# Side-chain replacements in an antibody Fv against a type III secretion protein

The starting design was an antibody Fv set against a mostly helical patch of a type III secretion protein from Pseudomonadaceae. All structures and binding outcomes described here were computed, not measured.

Target: MSPRDREAARLLQGLGEIYQRCGQPQKALVMFLLASQILPDDAALLRSLVIAFTAQGDGERALRALERMVALEGESPGAWLLRSRACWHAGRAQDARASFQRYLQERQRA

Starting design: VH: QVQLVQSGAEVKKPGSSVKVSCKASGYTFTSSPISWVRQAPGQGLEYLGIIEVADDDANYNEKFKGRVTITADKSTSTAYMELSSLRSEDTAVYYCARGLYELLPDDSTNPVWGQGTMVTVSS VL: DVVMTQSPLSLPVTLGQPASISCRSSQSLVDSEGNNYLYWFQQRPGQSPRRLIYKASNRDSGVPDRFSGSGSGTDFTLKISRVEAEDVGVYYCMQMYQFPFTFGQGTKLEIK

Modelled complex:
Amino acid sequence: MSPRDREAARLLQGLGEIYQRCGQPQKALVMFLLASQILPDDAALLRSLVIAFTAQGDGERALRALERMVALEGESPGAWLLRSRACWHAGRAQDARASFQRYLQERQRA
Amino acid sequence: QVQLVQSGAEVKKPGSSVKVSCKASGYTFTSSPISWVRQAPGQGLEYLGIIEVADDDANYNEKFKGRVTITADKSTSTAYMELSSLRSEDTAVYYCARGLYELLPDDSTNPVWGQGTMVTVSS
Amino acid sequence: DVVMTQSPLSLPVTLGQPASISCRSSQSLVDSEGNNYLYWFQQRPGQSPRRLIYKASNRDSGVPDRFSGSGSGTDFTLKISRVEAEDVGVYYCMQMYQFPFTFGQGTKLEIK
């Protein structure tokens, strides 16, 4: 991967973060998607996608991005919390409860 | 004692918006979510949505086509439900309820309901 | 959406006699640990709803022991062992397994 590709992806990620803070979640999501095409195996970008999909109520695509994120960096208390929120916005209320309970268990171990 | 006190009855024209308040007391406002439920005259109960007050995370019944917005003001311990683009079919009593849905296991705490707010939509 | 179907919708009962209300869901409400996310509410005339039963079979505090809930998966029952005059009202089942949470149509209990 070239340094120019990494630089371009980080610029797009930064623009996405600005759009989120400015209350423009659809533009933020587009920026994160473009950045992820450049760096498809970047856990930080996948985390941004999980948060962005969840914020738009698209829990199903949030869960798919989360699966890839966890495959790269492993499970963590933060991942269980993100999973709970994504499940909730996918309408999976019971899976949201189960994931939240697991988040609490894993948080205590940390 | 836990108490939810709602704003008073409202009469609205079609196409307008209504914002119902729900002031909470007797518990830590951020410790339990607030649900909104409505009941048209002579009809059953219908779930509108819910807010996790601690992190301002709301979820809505899509039946309302993005017309409903649920918010909370932690400084006044007050939840709000706003329904826009009102239709005659939106005529109902609107209730807030604390603790109807909980993420934590063993949710034996009794839910507490507000007294209800009659919203009438007429031309 | 999960559809909740109550039966009967109108239930005239003689004082002191038992009453039984059925609730059926369009999908299973039980999780892998055996919890059923089915709830029963009572609404007396002119009042806010009151929860009677949580997770299919657990009575809330202050609910008389003549009320009991049973069932699992898709079929649930609320029973009143001996109906009293104060039991008049509309009874709703509600699922909280899948969002949006949904209610049955209600069963209006009346004294004959």

Residues are numbered sequentially along each chain, without an antibody numbering scheme. Binder residues are marked heavy or light, and all others belong to the target.

Heavy Ile50, heavy Asn59, heavy Tyr101, light Phe99 and light Phe101 gathered around the target's Trp88. The heavy CDR3 loop ran along the helix from Ala93 to Gln101, while the light chain met Gly91 and Gln94.

## Trial 1: heavy Y101G + light Q98E

Heavy Tyr101 lay against Trp88, Ala93 and Arg97 and hydrogen-bonded to the Ala93 backbone. Light Gln98, in CDR3, bonded to the Gly91 backbone. When these replacements went in, predicted affinity fell below that of the start. No reliable pose emerged, but glycine probably left the ring's space empty.

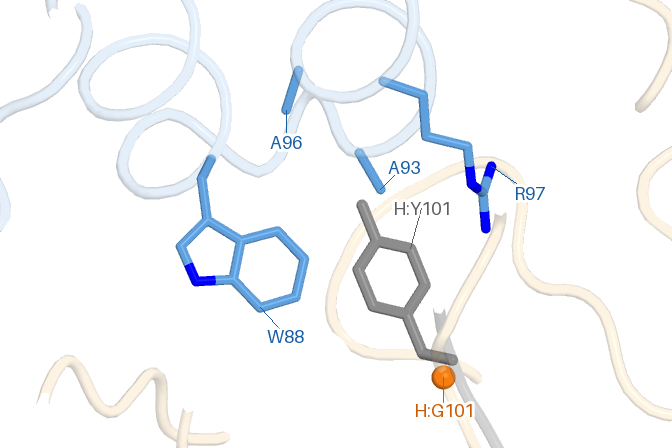
Heavy Y101G overlaid on the earlier pose near Trp88, Ala93 and Arg97, with the old side chain gray, the new residue orange and the target blue. The close-ups each come from a single predicted structure, whose polar contacts are dashed; the description keeps to bonds found in a majority of the models.

## Trial 2: heavy L103F + light F99M

Heavy Leu103 touched Ala96 and Phe100, while light Phe99 rested on Trp88 and Gly91. In summary, the pair was a large predicted setback. The binder could not be placed with confidence. Crowding by the new heavy-chain ring and loss of the light-chain ring are both possible causes.

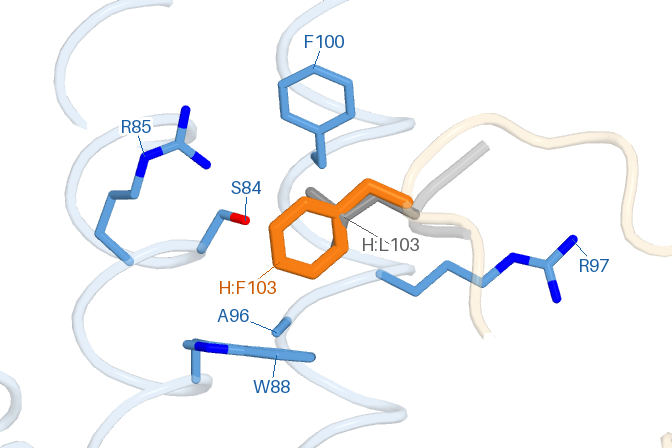
Heavy L103F near Trp88, Ala96 and Phe100.

## Trial 3: heavy Y101D + light F101N

Both original CDR3 rings contacted Trp88 and Ala93. For this variant, computed binding strength shrank sharply. Its contacts were uncertain, though small polar side chains would presumably cover this nonpolar surface poorly.

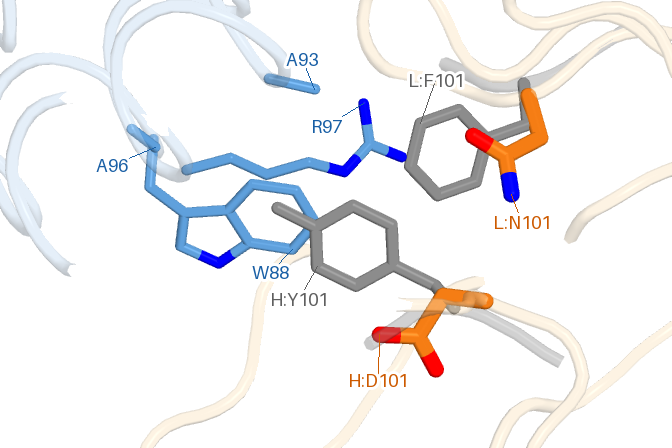
Heavy Y101D + light F101N overlaid on the earlier pose beside Trp88 and Ala93.

## Trial 4: heavy L103I + light F101L

Heavy Leu103 sat against Ala96 and Phe100, and light Phe101 against Trp88 and Ala93. The resulting Fv was modelled as a far looser binder than the best design so far, with no dependable pose. Both replacements were hydrophobic, suggesting that shape also mattered at one or both sites.

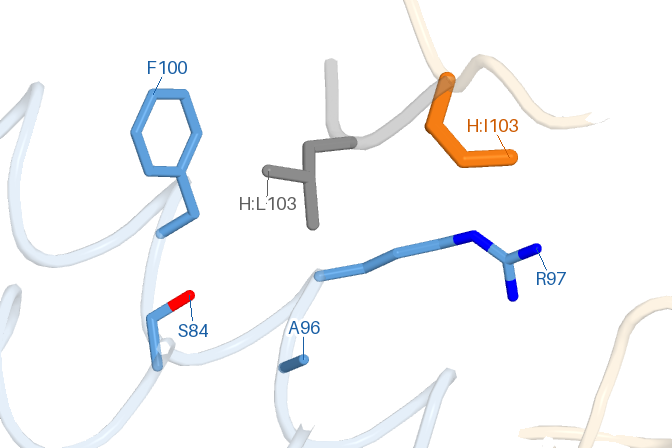
Heavy L103I superimposed on the earlier pose near Ala96 and Phe100.

## Trial 5: heavy D57K + heavy Y101G

Heavy Asp57, in CDR2, hydrogen-bonded to His89, and heavy Tyr101 spanned Trp88, Ala93 and Arg97. After these replacements, the binder showed a large loss in predicted affinity. Its placement was unresolved. Reversing the charge beside His89 may have compounded the removal of the ring.

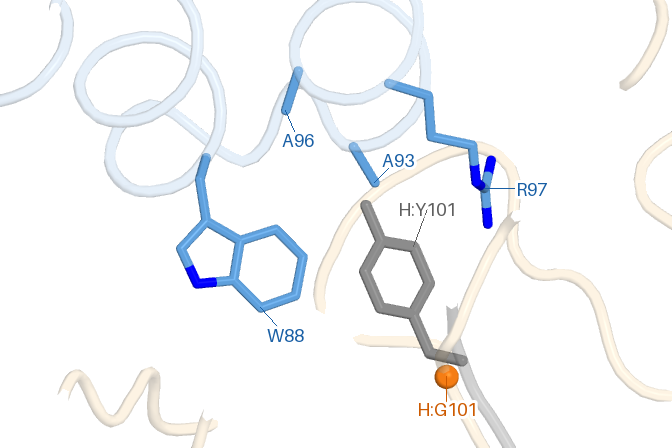
Heavy Y101G overlaid on the earlier pose among Trp88, Ala93, Ala96 and Arg97.

## Trial 6: heavy D57E + light D31N

Heavy Asp57 bonded to His89, and light Asp31, in CDR1, to Gln94. With these replacements in the binder, expected affinity fell steeply. No trustworthy pose was available to explain why. The extra length of glutamate or the missing charge of asparagine may have upset a polar contact.

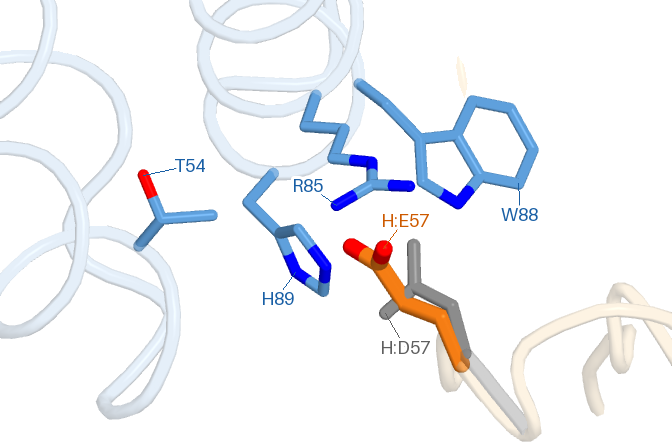
Heavy D57E superimposed on the earlier pose near Arg85, Trp88 and His89.

## Trial 7: heavy A58T + light Y97E

Heavy Ala58, in CDR2, only grazed His89. Light Tyr97, in CDR3, leaned on Gln94 and shared a backbone hydrogen bond with it. The predicted result was a large improvement, and both replacements were carried forward.

Heavy Thr58 still only grazed His89, and light Glu97 lightly brushed Gly91 through Gln94. Elsewhere, heavy Asp57 gained packing against His89, and the light Met96 backbone gained a hydrogen bond to Gln94. These adjustments may have helped, as may a negative charge near Arg92 and Arg97, but neither replacement was tested alone.

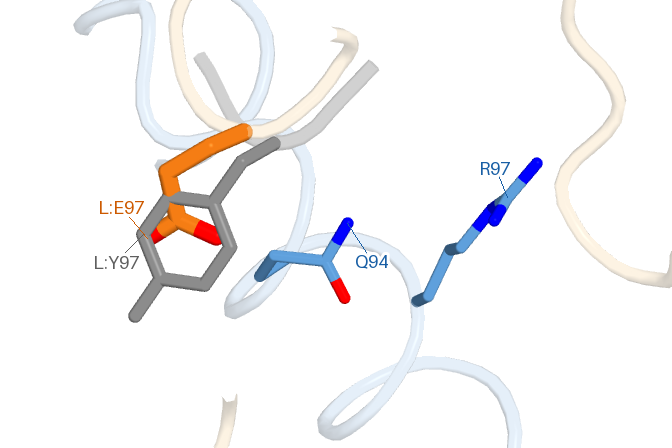
Light Y97E beside Gln94 and Arg97.

## Trial 8: heavy L104P + light Y39N

Heavy Leu104 rested on Phe100, while light Tyr39, in CDR1, scarcely reached Arg97. For this variant, modelled binding strength shrank relative to the trial 7 design.

Heavy Pro104 touched Phe100 and the target's Leu104, and light Asn39 made no lasting contact. The heavy Glu102 backbone lost its bond to Arg97, and heavy Leu103 left Ala96. Proline may have bent the loop unfavorably, or the tyrosine may have been supporting it.

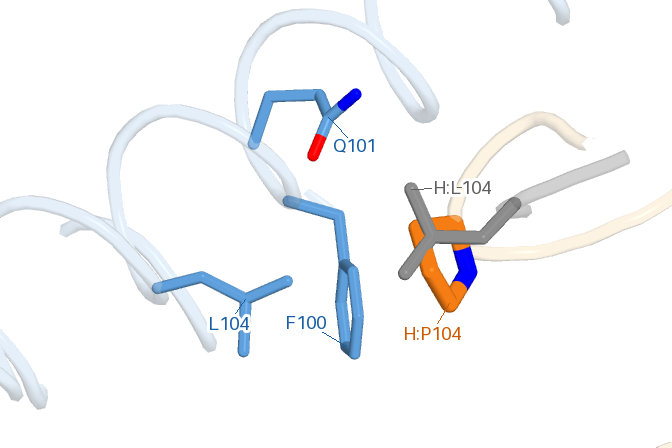
Heavy L104P near the target's Phe100, Gln101 and Leu104.

## Trial 9: heavy D57V + heavy Y101F

Heavy Asp57 touched and hydrogen-bonded to His89. Heavy Tyr101 combined ring packing with a bond to the Ala93 backbone. This pair gave a binder predicted to be much looser than the best design so far. The pose was uncertain, but neither new side chain can hydrogen-bond as the old ones could, which is a plausible cause.

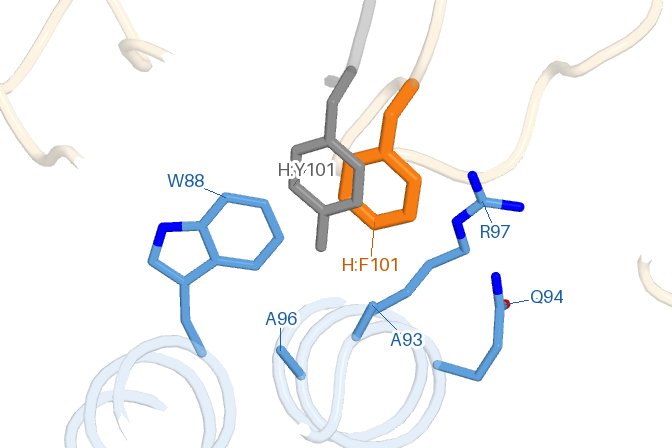
Heavy Y101F among Trp88, Ala93 and Arg97.

## Trial 10: heavy P105G + light Q98R

Heavy Pro105 by now lay against Arg97, and light Gln98 bonded to the Gly91 backbone. After these replacements, the binder showed a gain in computed affinity over the best design so far, and both were kept.

Heavy Gly105 only skimmed Arg97 and Gln101. Light Arg98 hydrogen-bonded to the Ala90 backbone, despite lying near the similarly charged Arg92. Arginine's reach may have suited this target loop, or glycine may have let the heavy CDR3 relax.

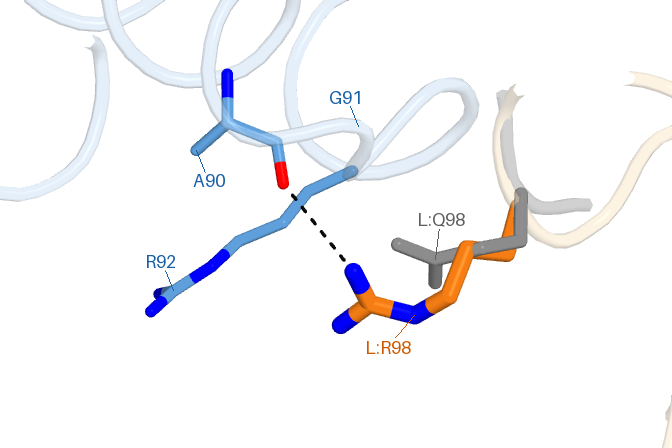
Light Q98R beside Ala90, Gly91 and Arg92.

## Trial 11: heavy D107Y + light F101V

In the trial 10 design, heavy Asp107 of CDR3 formed a salt bridge with Arg97, and light Phe101 touched Trp88 and Ala93. When both were replaced, predicted affinity dropped sharply. No convincing pose was found. Tyrosine cannot supply the charge, and valine was probably too short to stand in for the ring.

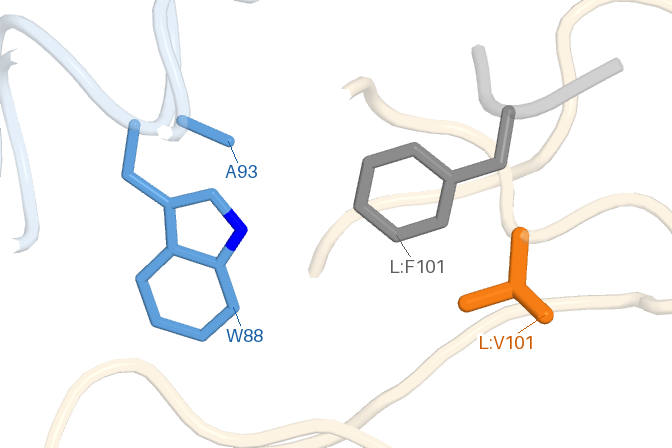
Light F101V beside Trp88 and Ala93.

## Trial 12: heavy Y101K + light R98Y

Heavy Tyr101 covered Trp88, Ala93 and Arg97, while light Arg98 bonded to the Ala90 backbone. Overall, this was a large computed setback. The new contacts could not be established, but lysine would have exchanged an aromatic face for a positive charge near Arg97, probably a poor trade.

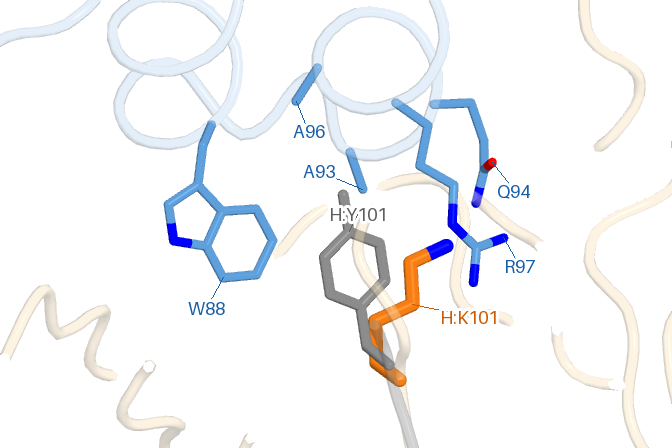
Heavy Y101K overlaid on the earlier pose near Trp88, Ala93 and Arg97.

## Trial 13: light Y37W + light F99L

Light Tyr37, in CDR1, lay against Gln94. Light Phe99 touched Trp88 and Gly91, sharing a backbone bond with the latter. For this variant, expected binding strength shrank greatly.

Both new residues kept those contacts, yet packing was lost between heavy Asp57 and His89, heavy Tyr101 and Arg97, and light Phe101 and Trp88. The altered side-chain shapes may have disturbed the fit across the interface.

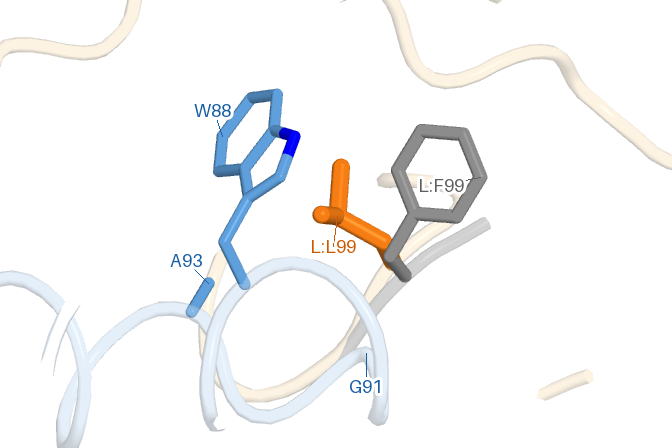
Light F99L near Trp88, Gly91 and Ala93.

## Trial 14: heavy L104S + light F101I

Heavy Leu104 contacted Phe100, and light Phe101 contacted Trp88 and Ala93. After these replacements, the binder showed a large predicted loss in affinity relative to the best design so far.

Neither new residue held a steady contact, and the binder shifted. Heavy Ser31, heavy Pro33 and heavy Glu52 now engaged Arg97, while heavy Asp57 lost His89 and heavy Asn59 lost its bond to the Trp88 backbone. Reduced hydrophobic packing probably let the Fv slip.

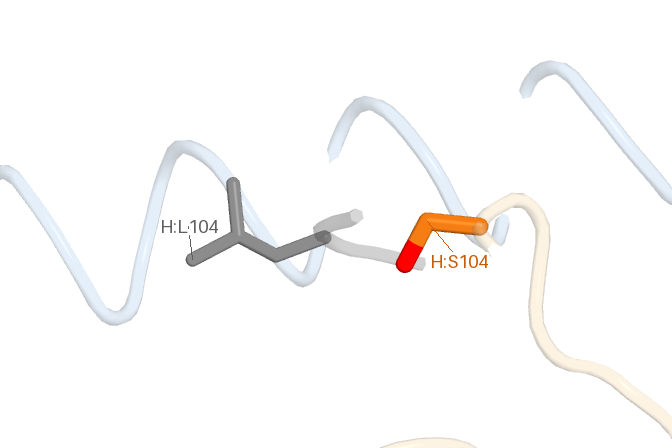
Heavy L104S, with the earlier binder overlaid on the variant's pose.

## The final design: heavy A58T + heavy P105G + light Y97E + light Q98R

The trial 10 design was the best overall. It was predicted to bind far better than the start, with moderate confidence in its modelled interface.

Final design: VH: QVQLVQSGAEVKKPGSSVKVSCKASGYTFTSSPISWVRQAPGQGLEYLGIIEVADDDTNYNEKFKGRVTITADKSTSTAYMELSSLRSEDTAVYYCARGLYELLGDDSTNPVWGQGTMVTVSS VL: DVVMTQSPLSLPVTLGQPASISCRSSQSLVDSEGNNYLYWFQQRPGQSPRRLIYKASNRDSGVPDRFSGSGSGTDFTLKISRVEAEDVGVYYCMQMERFPFTFGQGTKLEIK

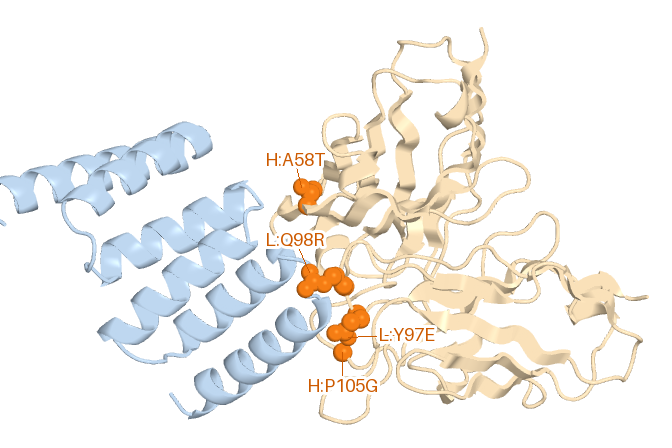
The whole final complex, with the target pale blue, the binder pale orange and side chains that differ from the start as orange spheres.

## What this target wants from a binder

The predictions favored aromatic rings around Trp88: tyrosine at heavy 101, which also bonded to the Ala93 backbone, and phenylalanine at light 99 and light 101. Leucines at heavy 103 and heavy 104 covered Phe100. Around this core, heavy Asp57 met His89, heavy Asn59 the Trp88 backbone, heavy Asp107 Arg97, and light Tyr37 Gln94.

Predicted gains came from outside the aromatic cluster, through light Glu97 together with heavy Thr58, and light Arg98 together with heavy Gly105. Because replacements always came in pairs, each single-position preference remains an inference. With that caution, the predictions argued against replacing the core rings, reshaping the two leucines or exchanging the aspartates facing His89 and Arg97. Even chemically similar substitutes fared poorly where they were tried at these sites.